Designing a minibinder for a hydrogenase expression/formation protein

How does a small helical protein settle onto a surface that mixes oily side chains with charged ones? This site on a hydrogenase expression/formation protein is mostly helical, with valines and a tryptophan among aspartates, glutamates and arginines. Covering the nonpolar groups releases water, but any charge covered along with them needs a partner.

The target sequence: MPSYLVRAWSERMQLPVVDEASIDTFLAPAAGEAEHSILFFTGDPAQRPEADDVAVVLPELLQAFQGRLRGAIVLRAAEDKLKPRFNVVVMPSLVVTRGAQPLGVIGNIRDWSEYVEKIGNWLSPDAPVMVASGGPKVEITHAGKEIVR

The starting binder, 94 residues long: RSERDEILAAYLRFLYRRFREQGDRDPARDIAKLIELFETPGRTAAEAVEELKKLIPDPETRRRFMDQLEHLFSRFFPDSDDPEFRDFIRLARQ

In silico complex, binder last:
């Protein structure tokens, strides 16, 4: 079950909840819709208390980017099936995409400036598309540095 | 802990992290004290303000924090009439 804050947020902010069946329709922007999206993987609130913190951050990010992002919450039952597609390793996570192509992942709760800097860079027209896994894993730390293994 | 308190606590942690970026503080300790401020029963608005001033002593930073807290409260609880919270906001801005 998604946390209360996540559910209340989807109802108040009209954020869709997506699963395996609906996510590609959400990611494909209709005419006039922003091409970039942000997906919220909440995790189990009992094991991931930071999910409520990220749930507060998400609407503030949508407002800060002034309609350049479309937001959705991933249905908790669909998270395990969708994690590999978006290179989600930890919960909670925010995933930024261009259309259906993932651009990056921010795991755990972070400072506000880190969200704004990373997402702003990914919204750049020349931002590279995230490489699908099989090769080296990139993990973003609390300091915002990438770690290649 | 009530549903309202959980939402408020999460927003307080977000606001404190955002303002902390301007200082070198222990965020876990400061966040816990900020949350405790709203979880202590029987405390008057004036007593809560005195504790908040220890956590955010700069008046301009505190006023900006209170503006954003009031914004969040209005967004999450648009139909709420909470005179204790309104008194706290009013006094904390002084």

All structures and outcomes here come from computation, and none is a measurement. Each design makes one or two swaps in the template, the best binder so far, and is compared with it. Swaps are always in the binder.

Design 1. If I to N at position 7 and E to K at position 21 are adopted, are they worth keeping? Result: No, predicted binding declines sharply. In the template, I7 in helix 1 rests against target Y4 and L5, while E21, further along, hydrogen-bonds to the target's S113 and the backbone of W112. The variant has no reliable bound structure. Asparagine is less suited to nonpolar packing, and lysine cannot accept those hydrogen bonds, though its charge suits nearby target D111. Either swap could be responsible.

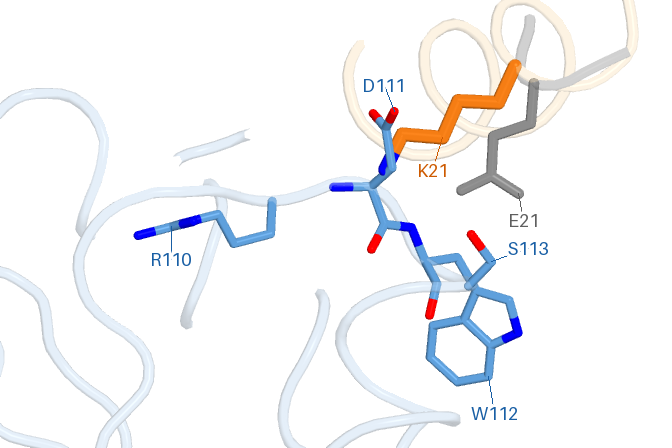
E to K at position 21, overlaid on the template's pose near target D111, W112 and S113, with the old side chain gray, the new one orange and target residues blue. Only one of the repeated predictions is pictured each time, with dashes for its possible hydrogen bonds; the discussion ignores those that don't recur across predictions.

Design 2. What is the binding outcome of F to M at position 14? Result: Greatly impaired binding is predicted. F14, in helix 1, lies against target V56, V57, E60 and W112. With methionine, the binder cannot be placed with confidence. Both side chains are nonpolar, so this patch probably depends on the shape of the flat, rigid ring.

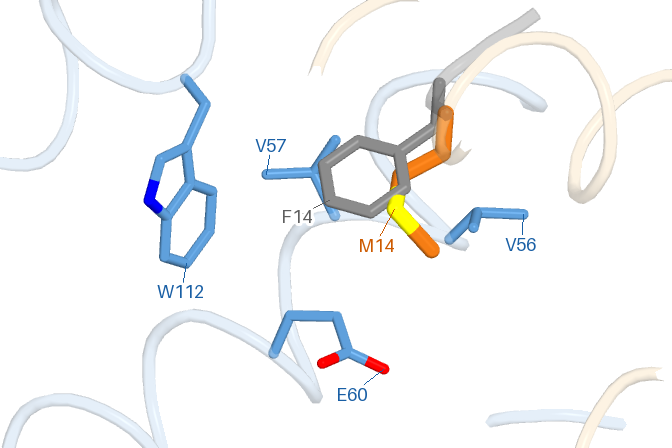
F to M at position 14, with target V56, V57, E60 and W112.

Design 3. If we introduce R to V at position 75, should we expect the binder to improve? Result: No, expect no meaningful change. R75, in helix 5, forms a salt bridge with target E60 and a hydrogen bond to target Q63. Valine makes no lasting contact, the binder shifts, and its E21 loses hydrogen bonds to target S113 while leaving the like charge of D111. The arginine's links seem dispensable, and the template stays.

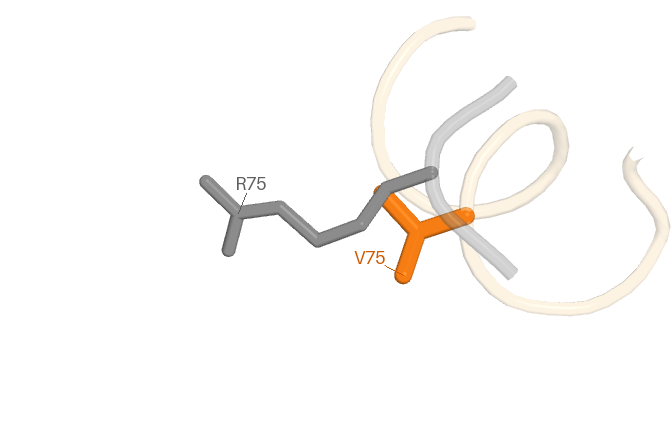
R to V at position 75, with the old binder overlaid on the new pose and no target residue near enough to draw.

Design 4. Do E to P at position 3 and L to F at position 12 improve, impair or maintain binding? Result: They likely impair it, by prediction. In helix 1, E3 leans on target Y4, whereas L12 has no regular contact with the target. The variant's placement is uncertain. Proline may alter the start of the helix, or phenylalanine may crowd the binder's own fold.

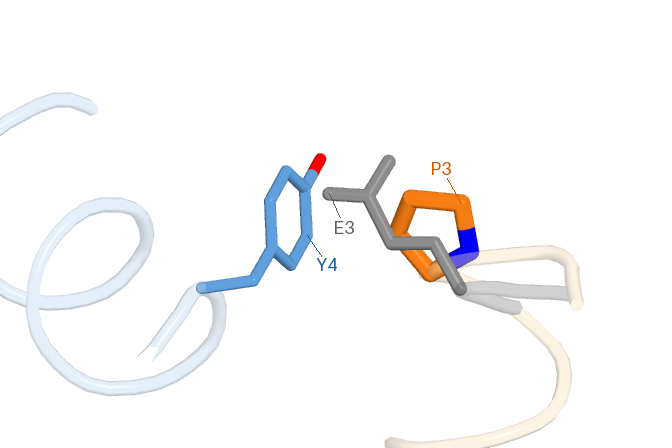
E to P at position 3, beside target Y4.

Design 5. Would you keep or drop the variant with A to E at position 10 and F to L at position 76? Result: Drop it; modelled binding suffers badly. A10 sits against target D52. F76, in helix 5, contacts target L5 and W9, and its backbone hydrogen-bonds to target R12. No dependable complex emerges. A larger, negative side chain facing an aspartate is a plausible cause, though this pair cannot separate the swaps.

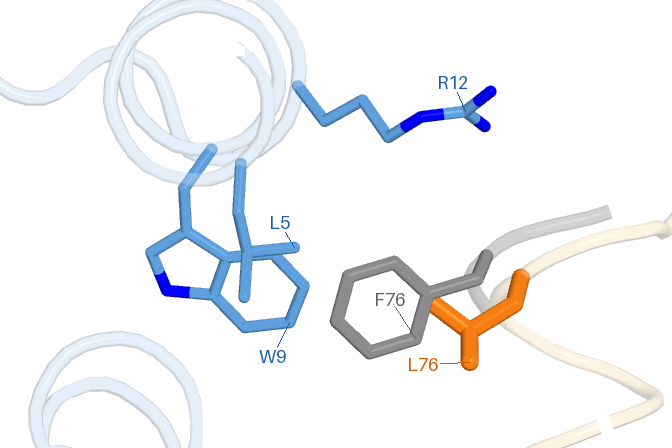
F to L at position 76, overlaid on the template's pose near target L5, W9 and R12.

Design 6. Do E to K at position 6 and R to S at position 17 reduce affinity for the target? Result: Yes, predicted affinity decreases. In the template, E6 is near the like charge of target D52, while R17 forms a salt bridge with target D53 and lies against I109. The new binding arrangement is unclear. Lysine should suit D52, so suspicion falls on serine, which lacks arginine's reach and charge.

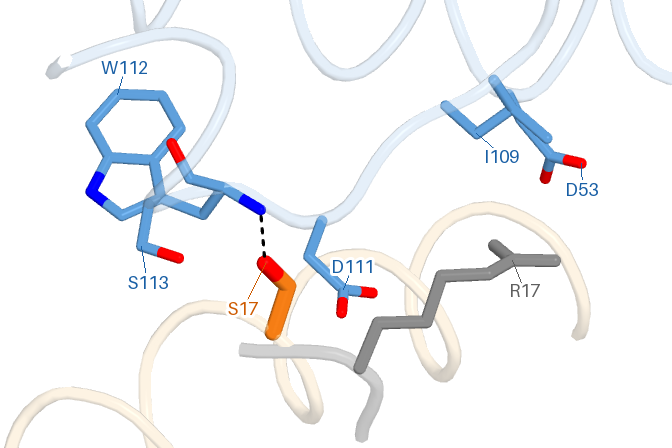
R to S at position 17, with target D53, I109, R110's neighbour D111, W112 and S113.

Design 7. If F to W at position 14 is adopted, is it worth keeping? Result: No, computed binding declines. Tryptophan offers a larger ring to the patch of target V56, V57, E60 and W112, but gives no trustworthy pose. Taken with the methionine result, this suggests that the site favors phenylalanine's particular size and shape.

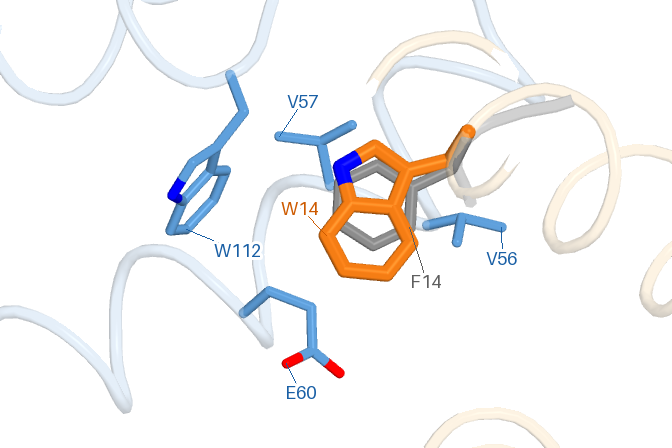
F to W at position 14, with target V56, V57, E60 and W112.

Design 8. How does binding respond to F to L at position 76 with R to L at position 93? Result: Predicted binding is about unchanged. L76 settles against target M13 and V56, in place of the L5, W9 and R12 contacts of F76. Position 93, in helix 6, has no persistent target contact with either residue. Leucine thus seems tolerable at 76, which points to the glutamate at 10 as the trouble in design 5. The template stays.

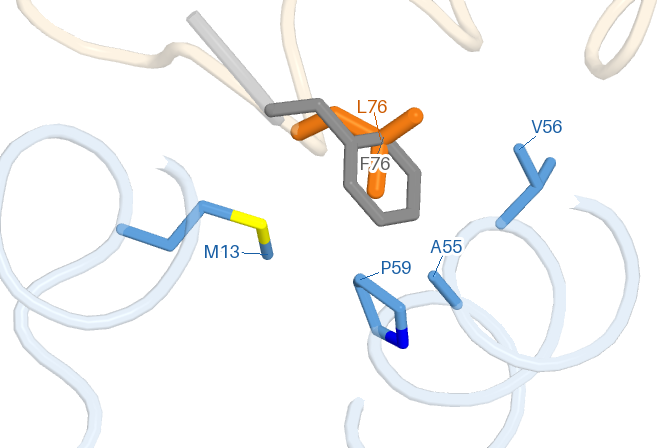
F to L at position 76, with the old binder overlaid on the new pose near target M13, A55, V56 and P59.

Design 9. If we introduce R to Q at position 18 and R to K at position 20, should we expect improvement? Result: No, expect a steep decline. Late in helix 1, R18 lies against target W112 and R20 forms a salt bridge with target D111. The variant finds no convincing position. Glutamine gives up a long cation next to an aromatic ring, and lysine keeps the charge but loses arginine's forked tip. Either loss may matter.

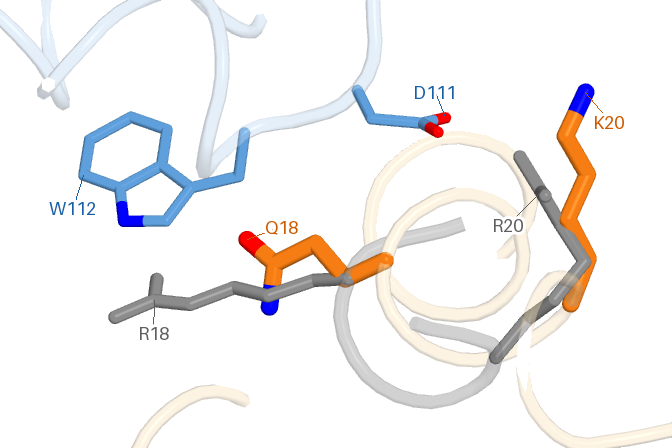
R to Q at position 18 and R to K at position 20, with target D111 and W112.

Design 10. Is Y to T at position 11 likely to improve, impair or maintain binding? Result: It likely improves predicted binding. Y11, in helix 1, presses on target V56, which threonine only grazes. Less contact does not itself explain a gain, though removing the bulky ring may let neighbouring residues seat better. This design becomes the template, carrying T11 forward.

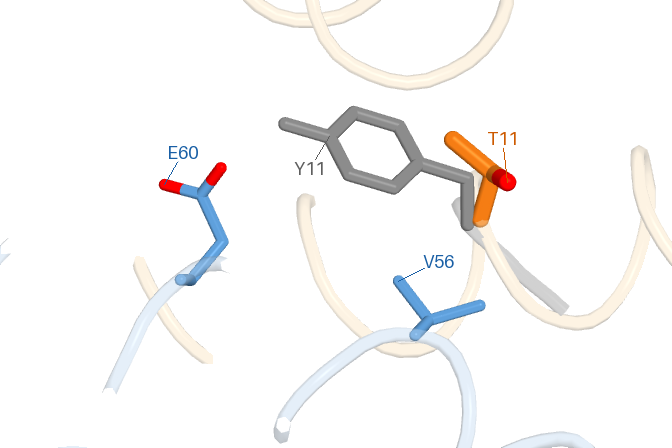
Y to T at position 11, with target V56 and E60.

Design 11. Would you keep or drop L to K at position 72 with F to L at position 77? Result: Drop them; predicted binding suffers greatly. L72, in helix 5, rests on target E60, and lysine keeps that contact while adding a salt bridge. In the following loop, F77 brushes target R12, whereas L77 brushes Y4. Binder E21 also loses its hydrogen bonds to target S113. The new salt bridge is evidently not enough, perhaps because the original nonpolar residues help hold the binder in shape.

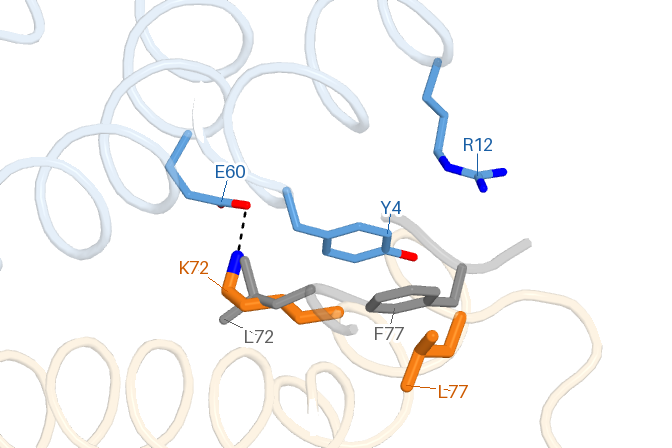
L to K at position 72 and F to L at position 77, with target Y4, R12 and E60.

Design 12. Do R to L at position 18 and L to R at position 72 reduce affinity? Result: Yes, modelled affinity falls a long way. In this template, R18 both contacts target W112 and pairs with target E60, on which L72 also rests. The variant's docking is unresolved. Moving the positive charge from 18 to 72 apparently does not compensate. Each position has now featured in two losing pairs, without being tested alone.

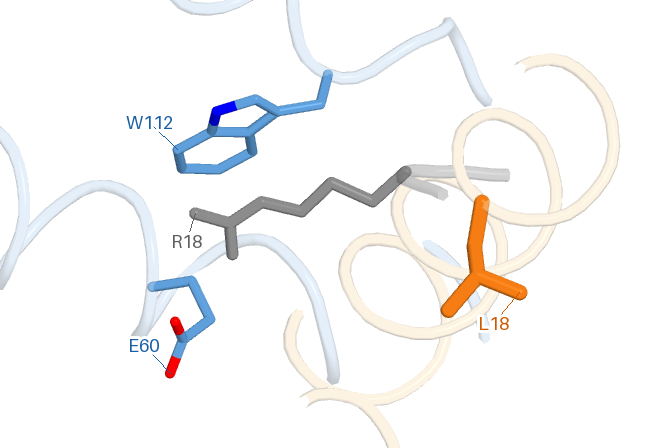
R to L at position 18, overlaid on the template's pose near target E60 and W112.

Design 13. If E to V at position 3 and E to I at position 6 are adopted, are they worth keeping? Result: No, predicted binding drops heavily. E3 touches and hydrogen-bonds to target Y4 in the template, and E6 is close to target D52. No credible pose remains. Isoleucine removes a repulsion but offers the aspartate no partner, and valine cannot make the hydrogen bond. Both branch close to the backbone, which may also weaken the helix.

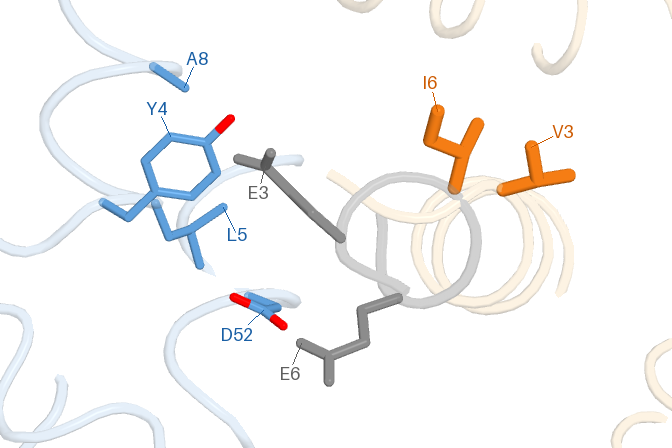
E to V at position 3 and E to I at position 6, overlaid on the template's pose near target Y4, L5, A8 and D52.

Design 14. What becomes of binding with E to V at position 3 and R to Y at position 17? Result: Severely impaired binding is predicted. Valine again removes the group that bonds to target Y4. Tyrosine replaces an arginine lying on target I109, between the acidic D53 and D111, where a positive charge plausibly helps. With no firm structure for the variant, the blame cannot be divided.

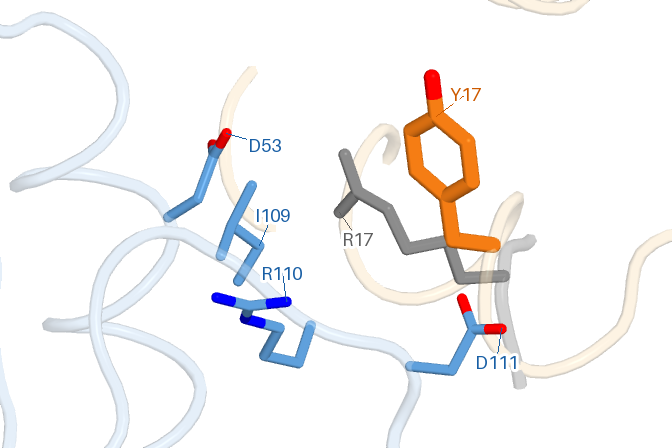
R to Y at position 17, with target D53, I109, R110 and D111.

Design 15. If we introduce H to Q at position 71, should we expect the binder to improve? Result: No, expect about the same binding. H71, in helix 5, hydrogen-bonds to target E60, while glutamine keeps no stable contact. That bond seems to add little in this template, which is retained.

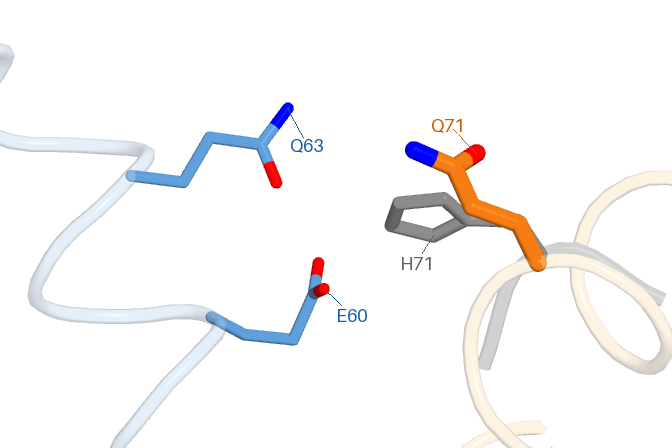
H to Q at position 71, with target E60 and Q63.

Design 16. Do E to R at position 6 and D to Q at position 26 improve, impair or maintain binding? Result: They likely improve it, by a large predicted margin. Where E6 faces a like charge, R6 lies against target D52 and forms a salt bridge. Binder E3 gains a salt bridge with target R7, I7 gains contact with Y4, and A10 with D53, although binder F76 leaves target W9. Position 26, in helix 2, has no steady target contact before or after. The charge reversal is the likelier cause, but is not isolated. Both swaps enter the template.

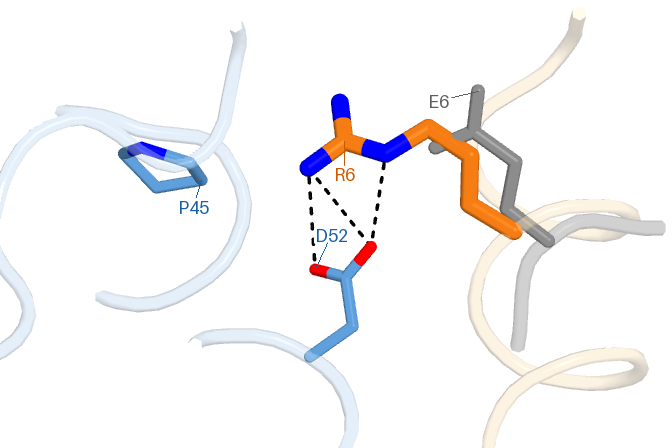
E to R at position 6, with target P45 and D52.

Design 17. On this template, would you keep or drop H to Q at position 71? Result: Drop it; computed binding suffers. The hydrogen bond from H71 to target E60 disappears, Q71 only skims target Q63, and binder P78 gains contact with target R12. The same swap is neutral in design 15, so the bond's value seems to depend on the rest of the binder. H71 stays.

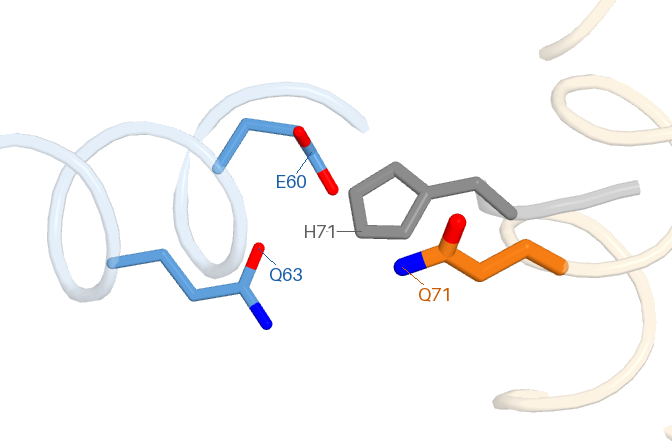
H to Q at position 71, with target E60 and Q63.

The best overall is design 16, with R6, T11 and Q26. Its interface is modelled with confidence, and its predicted binding is far better than the starting binder's.

Its sequence: RSERDRILAATLRFLYRRFREQGDRQPARDIAKLIELFETPGRTAAEAVEELKKLIPDPETRRRFMDQLEHLFSRFFPDSDDPEFRDFIRLARQ

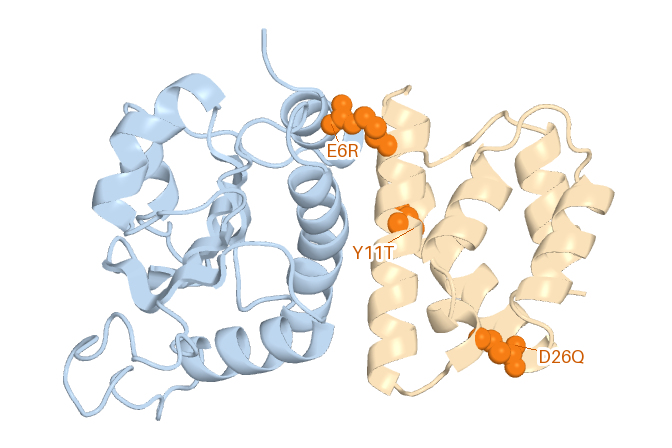
The whole final complex, with the target pale blue, the binder pale orange and side chains that differ from the start as orange spheres.

What does this target want from a binder? The predictions favor a helix with phenylalanine at 14, covering target V56, V57 and W112, and a smaller residue than tyrosine, here threonine, at 11. Around these they favor arginines: binder R6 for target D52, R13 and R17 for D53, R20 for D111, and R18 against W112. Binder E3 and I7 meet target Y4, a small A10 fits against D52 and D53, and E21 hydrogen-bonds to S113. Apart from 11 and 14, these preferences rest on paired swaps or modelled contacts alone.

In and just after helix 5, the predictions favor H71 and L72 at target E60 and retaining F77, while 75 and 76 appear more forgiving. They argue against methionine or tryptophan at 14, acidic side chains facing target D52, and trading L72 for a positive charge merely to gain a salt bridge.